The target is an HMA domain-containing protein from Chitinophagaceae. Its site is a stretch of β-sheet carrying both hydrophobic and charged side chains, bordered by an aspartate-rich loop, part of a helix and the C-terminal tail.

The target sequence is: MHILVFKTNLEDMGLVHHAGRLLNPMSGIHRWNVDLHDNDNILRIEADLLVSPRQVEHLLQSAGFECEELAD

The binder is a nanobody of 118 residues, which starts as: EVQLVESGGGVVQPGGSLRLSCAASGFTISGEFMYWYRQAAGIERELIATIYTPRYIKYVDSVKGRFTISRDNSENTMYLQMNSLRAEDTGLYYCARLLWGGTGERYWGQGTLVTVSS

The two are predicted to dock like this:
């Protein structure tokens, strides 16, 4: 398990629900949420080690969302 | 049982320093979104610092350059180093973490009092 963290433009519940339709079917994601009380709309994902940040970025970006990993 | 216990508050003169601790139990702080808030008498809690990852930390302008958030995963503890303290920094300081359900609910500690006075 690892935690993936992204800066996004998921700024309201409608956009969060849209992103959920893409994330929920993705194999290897165990749970996720977005901090809507912060202007950066930070997305947090708990996932299997084989789920890469690039997969999440590509999935959300292909649907028109901004999504950039906050890596270390 | 999840707990957040703040400590390190006290009375200090203007220009002084304090280091606050937020000891966590019942969960591992690594990978958690965590926050420091403060509350002056008669005012709503104010977010002052956020740690999302070791490289993505946010501060409100009024504490930038004076306060530093950090965490020690081996001790399961978050810290707030407060330097160059001012009278307006007086208040009850809370740590918090983002809950995994929903989109913004916090779990709160009980708070530690910081008083800056001459």
């Amino acid at each position: 398990m690892h935690i993936l963290v992204f800066k996004t433009n998921l700024e309201d519940m409608g956009l969060v629900h849209h992103a959920g339709r893409l994330l929920n079917p993705m194999s290897g994601i165990h749970r996720w949420n977005v901090d809507l009380h912060d202007n950066d709309n930070i997305l947090r994902i708990e996932a299997d080690l084989l789920v890469s940040p690039r997969q999440v970025e590509h999935l959300l970006q292909s649907a028109g969302f901004e999504c950039e990993e906050l890596a270390d | 049982e999840v707990q957040l216990v703040e400590s390190g508050g006290g009375v200090v003169q203007p220009g002084g320093s304090l280091r606050l601790s937020c000891a966590a139990s019942g969960f591992t702080i690594s990978g958690e979104f965590m926050y420091w808030y403060r509350q002056a008498a008669g005012i709503e809690r104010e977010l002052i610092a956020t740690i999302y990852t070791p490289r993505y930390i946010k501060y409100v302008d009024s504490v930038k350059g004076r306060f530093t958030i950090s965490r020690d995963n081996s001790e399961n503890t978050m810290y707030l180093q407060m330097n160059s303290l001012r009278a307006e920094d007086t208040g009850l300081y809370y740590c918090a973490r983002l809950l995994w359900g929903g989109t913004g609910e916090r779990y709160w500690g009980q708070g530690t009092l910081v008083t800056v006075s001459s």

Numbering is sequential along each chain and follows no antibody scheme. All structures and binding effects here come from computation rather than measurement. Each step makes one or more replacements in the baseline, meaning the best design so far.

Step 1 puts serine in place of Gly104 in the binder's CDR3, and our model estimates that this boosts binding. The glycine offers only a backbone hydrogen bond to target His37. Serine rests against that histidine, and binder Gly102 gains a backbone hydrogen bond to target Asn33. A small side chain plausibly adds contact while steadying a flexible loop. Ser104 enters the baseline.

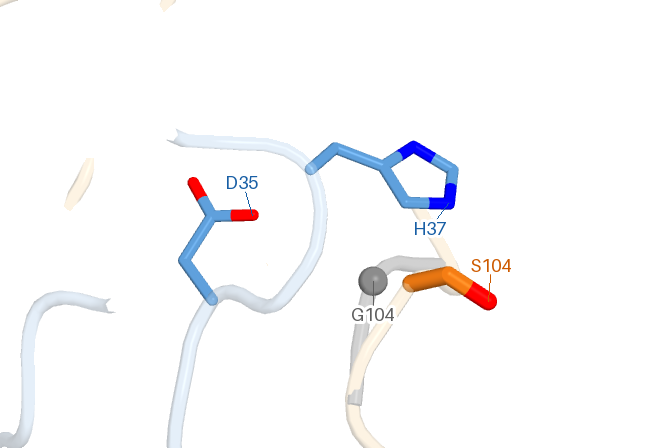
Serine in place of Gly104 near target Asp35 and His37, with the old side chain gray, the new one orange and target residues blue. In every panel, a dashed line is a polar contact in that particular model; the discussion ignores those that don't recur across predictions.

Step 2 combines asparagine in place of Arg55 in CDR2 with histidine in place of Trp100 and isoleucine in place of Thr103 in CDR3. The variant shows greatly reduced predicted binding. In the baseline, Arg55 holds target Asp72, Trp100 covers target Ile3, Arg31, Trp32 and Arg44, and Thr103 meets target Met13 and Leu36. The variant cannot be placed reliably on the target, and no single replacement can be blamed. None is kept.

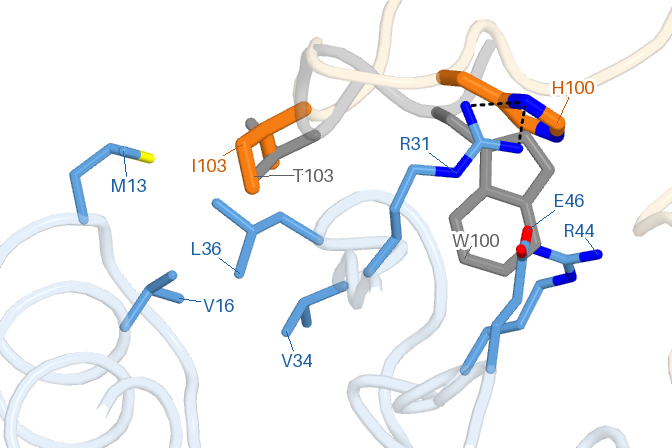
Histidine in place of Trp100 and isoleucine in place of Thr103, with target Met13, Arg31, Leu36 and Arg44.

For the binder carrying glutamine in place of Leu98 in CDR3, step 3, modelled association is disfavored relative to the baseline. Leucine lies against target Asp35 and Arg44. Glutamine retains the Asp35 contact and the backbone hydrogen bond to Arg44, and adds a bond to the backbone of target Val34, but stops packing against the arginine. The new bond may not repay the cost of stripping water from an amide. Leu98 stays.

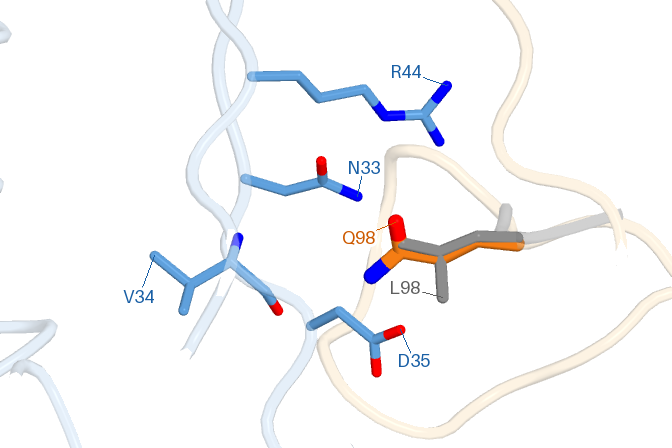
Glutamine in place of Leu98, with target Asn33, Val34, Asp35 and Arg44.

In step 4, isoleucine in place of Arg55 yields a binder predicted to grip the target less firmly. The arginine touches Asp72, the target's last residue, and hydrogen-bonds to its backbone. Isoleucine touches target Ala71 and Asp72 without that bond, and binder Thr53 loses contact with target Val5. This acidic tail seems better served by a long, positive hydrogen-bond donor, and Arg55 remains.

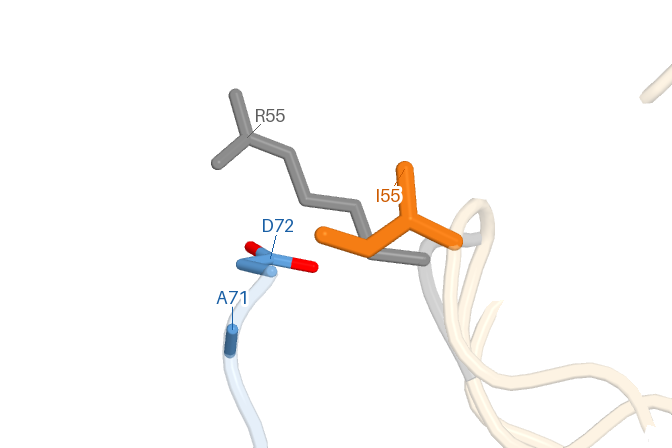
Isoleucine in place of Arg55, beside target Ala71 and Asp72.

Step 5 puts valine in place of Phe33 in CDR1, which our model estimates sharply diminishes binding. The phenyl ring spans target Val5, Ile42 and Arg44, whereas valine only grazes Arg44. Binder Trp100 and Gly102 also lose their backbone hydrogen bonds to target Asn33. Valine probably gives up the ring's coverage of the sheet with no polar interaction to offer in exchange. The baseline is unchanged.

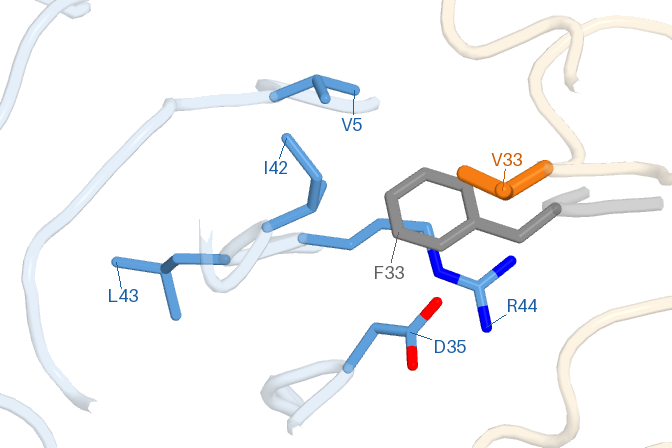
Valine in place of Phe33, with target Val5, Ile42 and Arg44.

Step 6 brings tyrosine in place of both Glu32 and Phe33 in CDR1, and glutamine in place of Lys58 in CDR2. This variant shows far weaker computed binding. Glu32 had formed a salt bridge with target Arg44, and Lys58 with target Asp38 and Asp40. Both charges vanish, while the ring facing target Val5 and Ile42 acquires a hydroxyl. Any of these could matter, but no dependable bound structure emerges. All three are dropped.

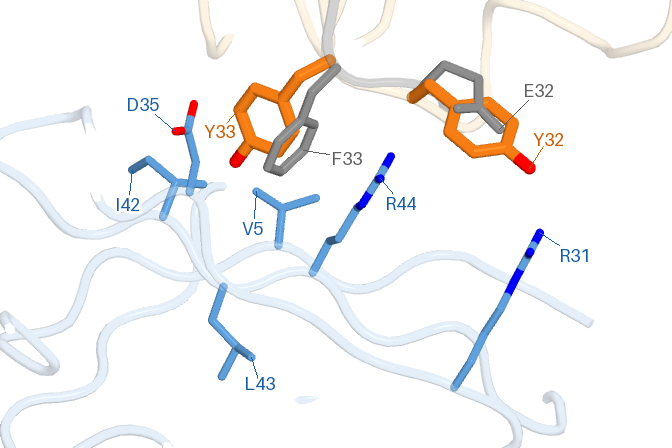
Tyrosines in place of Glu32 and Phe33, laid onto the earlier design's pose, with target Val5, Arg31, Ile42 and Arg44.

With leucine in place of Thr103, step 7, predicted association is on par with the baseline. Threonine touches target Met13 and Leu36 and pairs backbone to backbone with the latter. Leucine finds no lasting contact, but binder Ser104 gains hydrogen bonds to the backbone of target Val34 and Leu36, and a bond to target Asn33 passes from binder Gly102 to Gly101. The loop appears to compensate. Thr103 is retained.

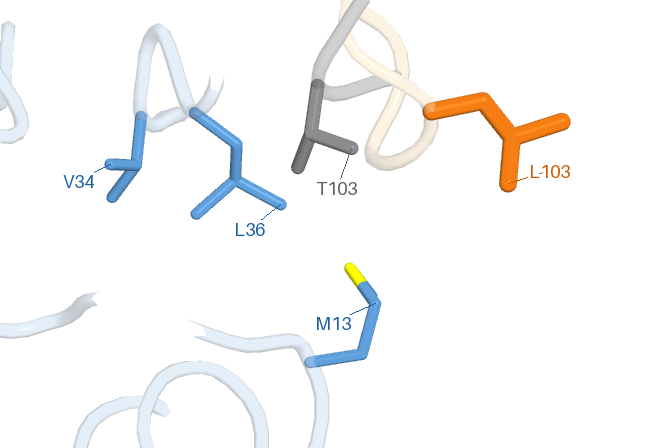
Leucine in place of Thr103, near target Met13, Val34 and Leu36.

In step 8, valine in place of Leu98, asparagine in place of Thr103 and lysine in place of Ser104 yield a binder expected to hold the target much less firmly. The shorter valine no longer nestles against target Asp35 and Arg44. Asparagine adds contact with target Val34, lysine trades target His37 for Leu36, and binder Trp100 loses its backbone bond to target Asn33. Lost packing at position 98 would echo step 3, but the effects cannot be separated. The baseline stands.

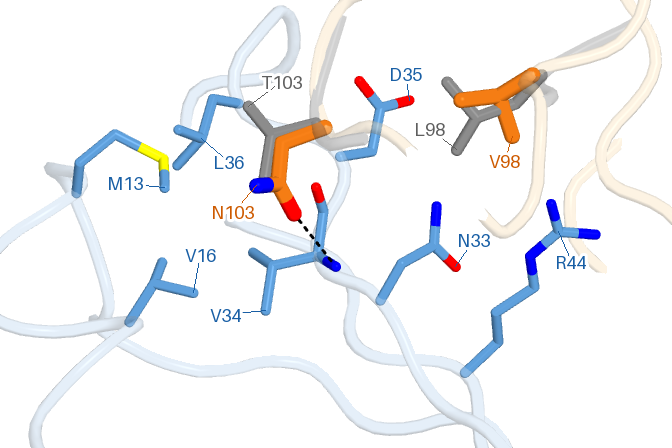
Asparagine in place of Thr103 and valine in place of Leu98, with target Met13, Val34, Asp35, Leu36 and Arg44.

Step 9 puts glutamine in place of Trp100, and our model estimates a large loss of binding. The broad contact with target Ile3, Arg31, Trp32 and Arg44 shrinks to a hydrogen bond with Arg44, and binder Leu98 loses its hold on target Asp35 and Arg44. An indole offers a wide, flat face that suits arginines and hydrophobic groups alike, so it probably anchors this part of CDR3. Trp100 stays.

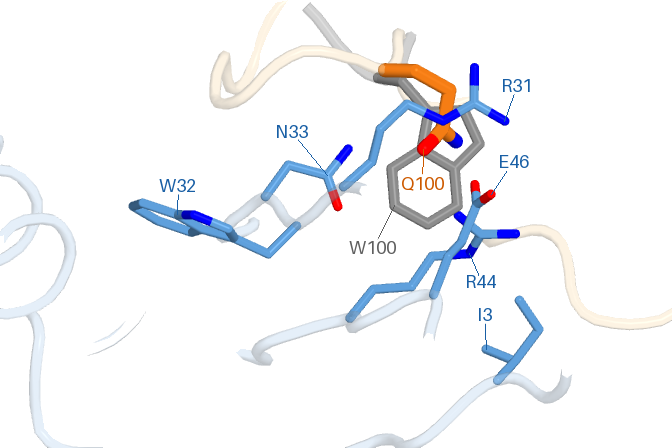
Glutamine in place of Trp100, with target Ile3, Arg31, Trp32 and Arg44.

Step 10 has threonine in place of Tyr56 and alanine in place of Lys58, both in CDR2, plus tyrosine in place of Trp100. The variant shows much poorer predicted binding. In the baseline, Tyr56 engages target Asp40 and Leu70, Lys58 pairs with the acidic loop, and Trp100 covers the sheet. Shrinking all three may remove too much support at once, although the model finds no trustworthy arrangement to inspect. Nothing carries forward.

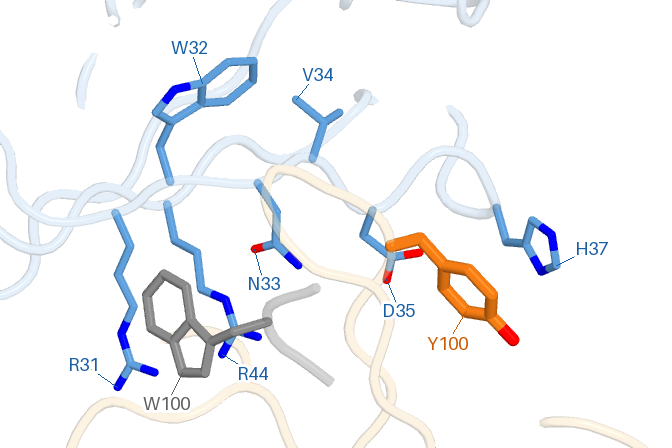
Tyrosine in place of Trp100, laid onto the earlier design's pose, with target Arg31, Trp32, Asn33 and Arg44.

For the binder with proline in place of Tyr56, step 11, computed association is strongly disfavored. Tyrosine hydrogen-bonds to target Asp40 and leans on Leu70, while proline merely brushes the target's tail. Nearby, binder Tyr52 loses contacts with target Asp35 and Asp38, and binder Thr53 with target Val5. Proline lacks both aromatic ring and hydroxyl, and its restricted backbone may distort CDR2 as well. Tyr56 is kept.

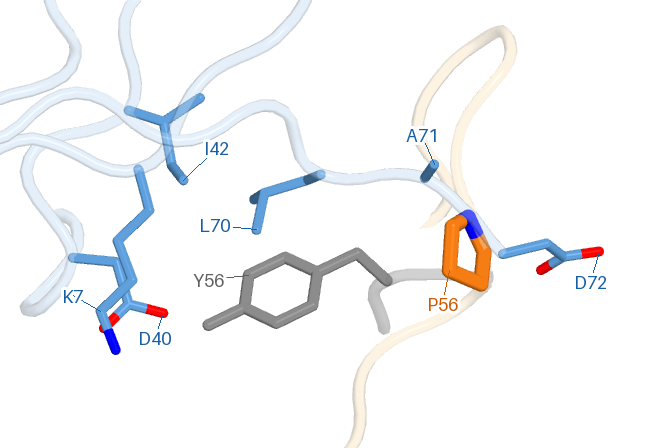
Proline in place of Tyr56, with target Asp40, Leu70, Ala71 and Asp72.

In step 12, asparagine in place of Ser104 yields a binder predicted to grip more firmly. Where serine touched target His37, asparagine lies against target Leu36 and hydrogen-bonds to the backbone of Val34 and Leu36. Binder Arg106 now meets His37, though binder Thr103 leaves target Met13. An amide suits exposed backbone groups, which may explain the net gain. Asn104 joins the baseline.

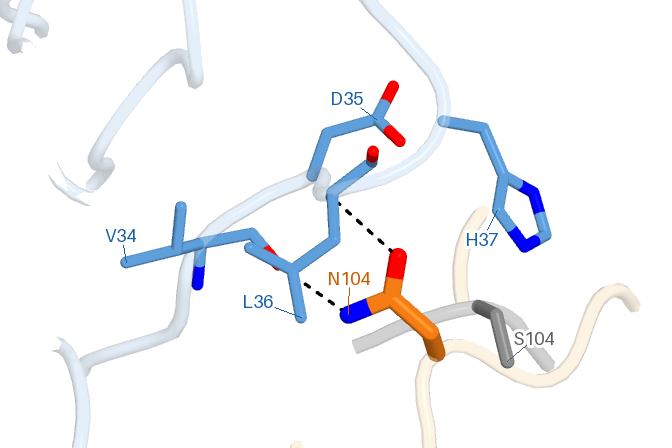
Asparagine in place of Ser104, along target Val34, Asp35, Leu36 and His37.

Step 13 puts aspartate in place of Gly31 in CDR1, and our model estimates essentially no change in binding. Glycine makes only glancing contact with target Ile3 and Arg44, and aspartate settles against Ile3. The added contact may be offset by placing a charge beside a hydrophobic side chain. The baseline keeps its glycine.

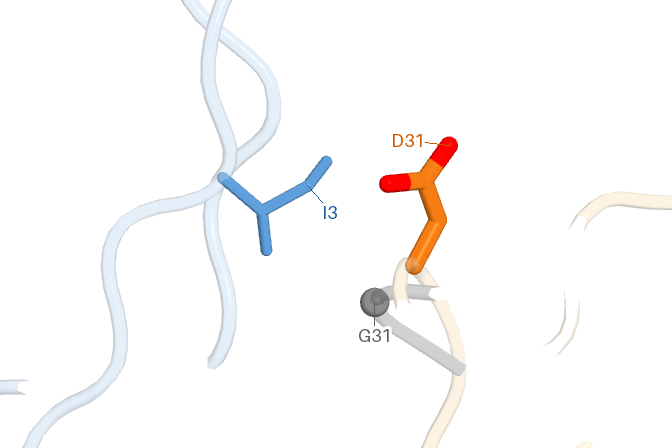
Aspartate in place of Gly31, next to target Ile3.

Step 14 combines aspartate in place of Gly31, threonine in place of Phe33 and, in CDR3, aspartate in place of Gly102. The variant shows improved predicted binding. Asp31 touches target Ile3 and makes a backbone hydrogen bond to target Arg44, despite sitting near the like charge of target Glu46. Thr33 exchanges the ring's packing for a hydrogen bond to Arg44. Where Gly102 hardly reached target Met13, Asp102 bonds to His17 on the target's helix and contacts target Trp32.

Target Arg44 also changes partners, gaining binder Tyr52 while losing binder Glu32 and Leu98. Threonine is about the size of the valine in step 5, so its hydroxyl may matter, or Asp102 may be covering a loss. Asp31 alone made no difference, and the credit belongs to the set. All three enter the baseline.

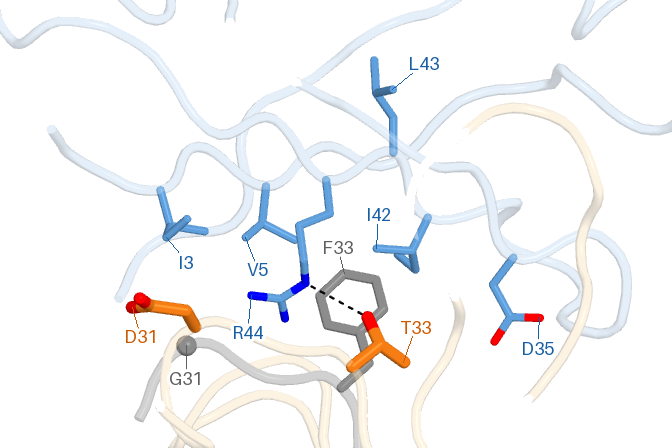
Threonine in place of Phe33 and aspartate in place of Gly31, with target Ile3, Val5, Ile42 and Arg44.

For the binder carrying serine in place of Asn104, step 15, modelled association is favored over the baseline. By now the asparagine engages only target Leu36. Serine preserves those contacts and adds hydrogen bonds to target His37 and the backbone of Val34, while binder Arg106 trades its salt bridge with target Asp35 for contact with His37. This reverses step 12, suggesting that the preferred side chain depends on the replacements made in between. Ser104 is adopted.

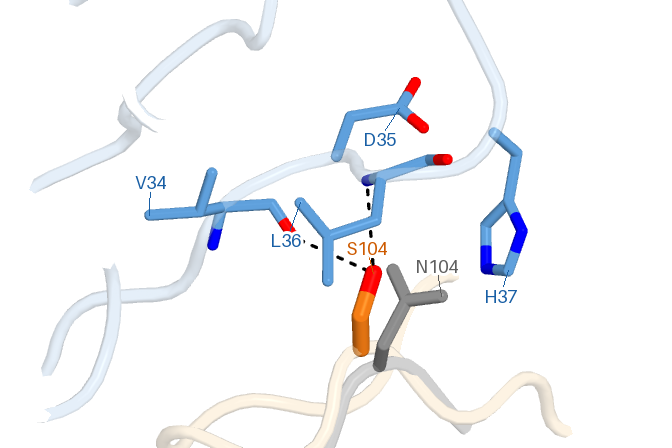
Serine in place of Asn104, along target Val34, Asp35, Leu36 and His37.

In step 16, glutamine in place of both Thr33 and Trp100, with leucine in place of Ser104, yields a binder with a far looser predicted grip. Gln33 bonds to target Asn33 instead of Arg44. Of the tryptophan's target partners, Gln100 keeps only Arg31, and Leu104 touches target His37 without any of serine's hydrogen bonds. The whole binder shifts. Losing the indole is a likely contributor, given step 9, but is not isolated here. The variant is set aside.

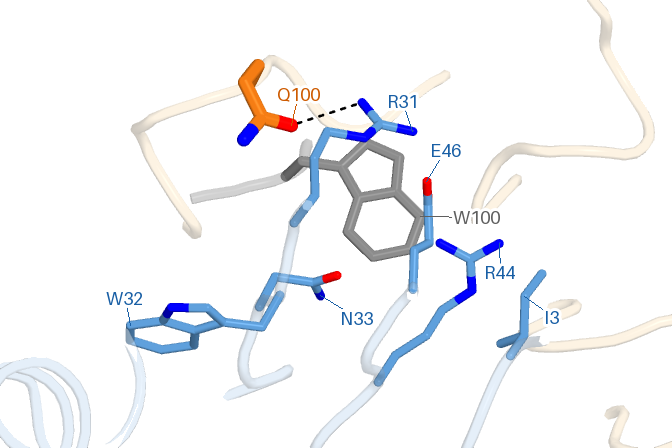
Glutamine in place of Trp100, with target Arg31, Trp32, Asn33, Arg44 and Glu46.

Step 17 puts methionine in place of Asp31, which our model estimates leaves binding about the same. Both residues touch target Ile3 and use their backbone to bond to target Arg44. Methionine removes the like charge near target Glu46 without evident benefit, so side-chain identity seems to count for little here. Asp31 remains.

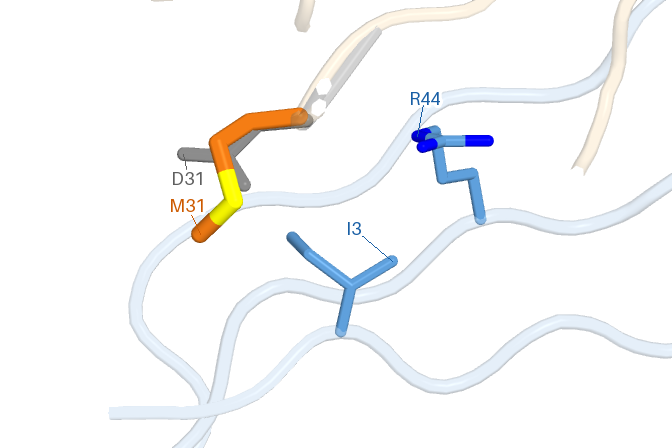
Methionine in place of Asp31, with target Ile3 and Arg44.

In step 18, the variant with methionine in place of Tyr52 in CDR2 shows reduced predicted binding. Methionine keeps the contact with target Ile42 and the backbone bond to target Arg44, and it reaches target Asp38. It gives up tyrosine's packing and hydrogen bond with target Asp35, a carboxylate that probably prefers a hydroxyl to a thioether. Tyr52 stays.

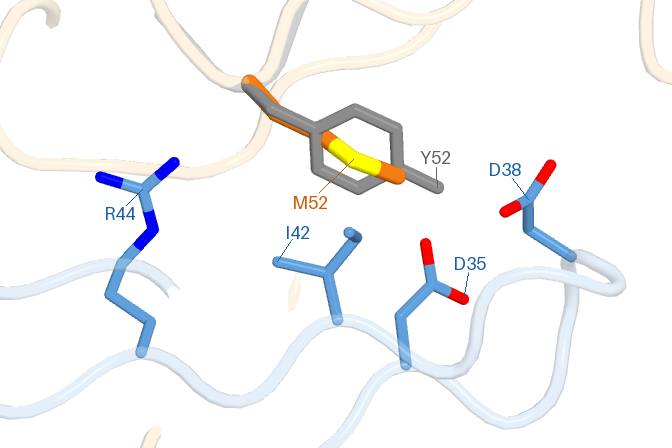
Methionine in place of Tyr52, with target Asp35, Asp38, Ile42 and Arg44.

The best design overall comes from step 15 and is predicted to bind far better than the start, with a confidently modelled interface. It has aspartate in place of Gly31 and Gly102, threonine in place of Phe33 and serine in place of Gly104.

Its sequence is: EVQLVESGGGVVQPGGSLRLSCAASGFTISDETMYWYRQAAGIERELIATIYTPRYIKYVDSVKGRFTISRDNSENTMYLQMNSLRAEDTGLYYCARLLWGDTSERYWGQGTLVTVSS

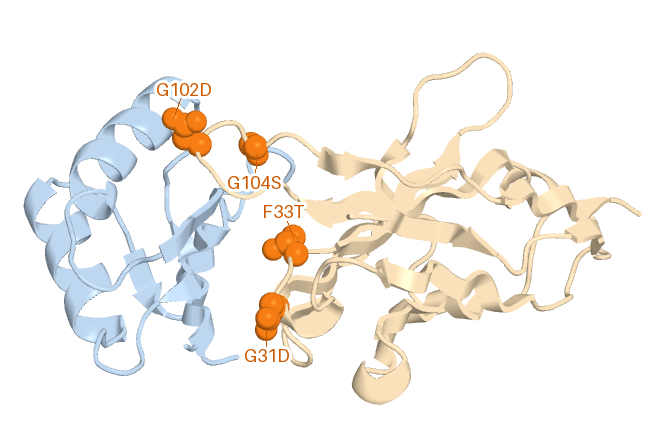
The whole final complex, with the target pale blue, the binder pale orange and side chains that differ from the start as orange spheres.

Against this target, the predictions favor tryptophan at binder position 100, spread over the sheet around target Arg31, Trp32 and Arg44, with leucine nearby at 98. In CDR2 they favor tyrosines at 52 and 56, which combine packing with hydrogen bonds to target Asp35 and Asp40, and arginine at 55 for the tail. Binder Lys58 complements the acidic loop, though it is never varied alone. Position 104 does best with a small polar side chain facing target Val34 to His37, serine or asparagine according to context. Binder Thr33 and Asp102, bonding to target Arg44 and His17, are favored as part of a combination, while positions 31 and 103 tolerate the single replacements tried.

The predictions argue against shrinking the binder's Trp100, putting proline at 56 or valine at 33, and exchanging hydrogen-bond donors for purely hydrophobic side chains opposite the target's aspartates.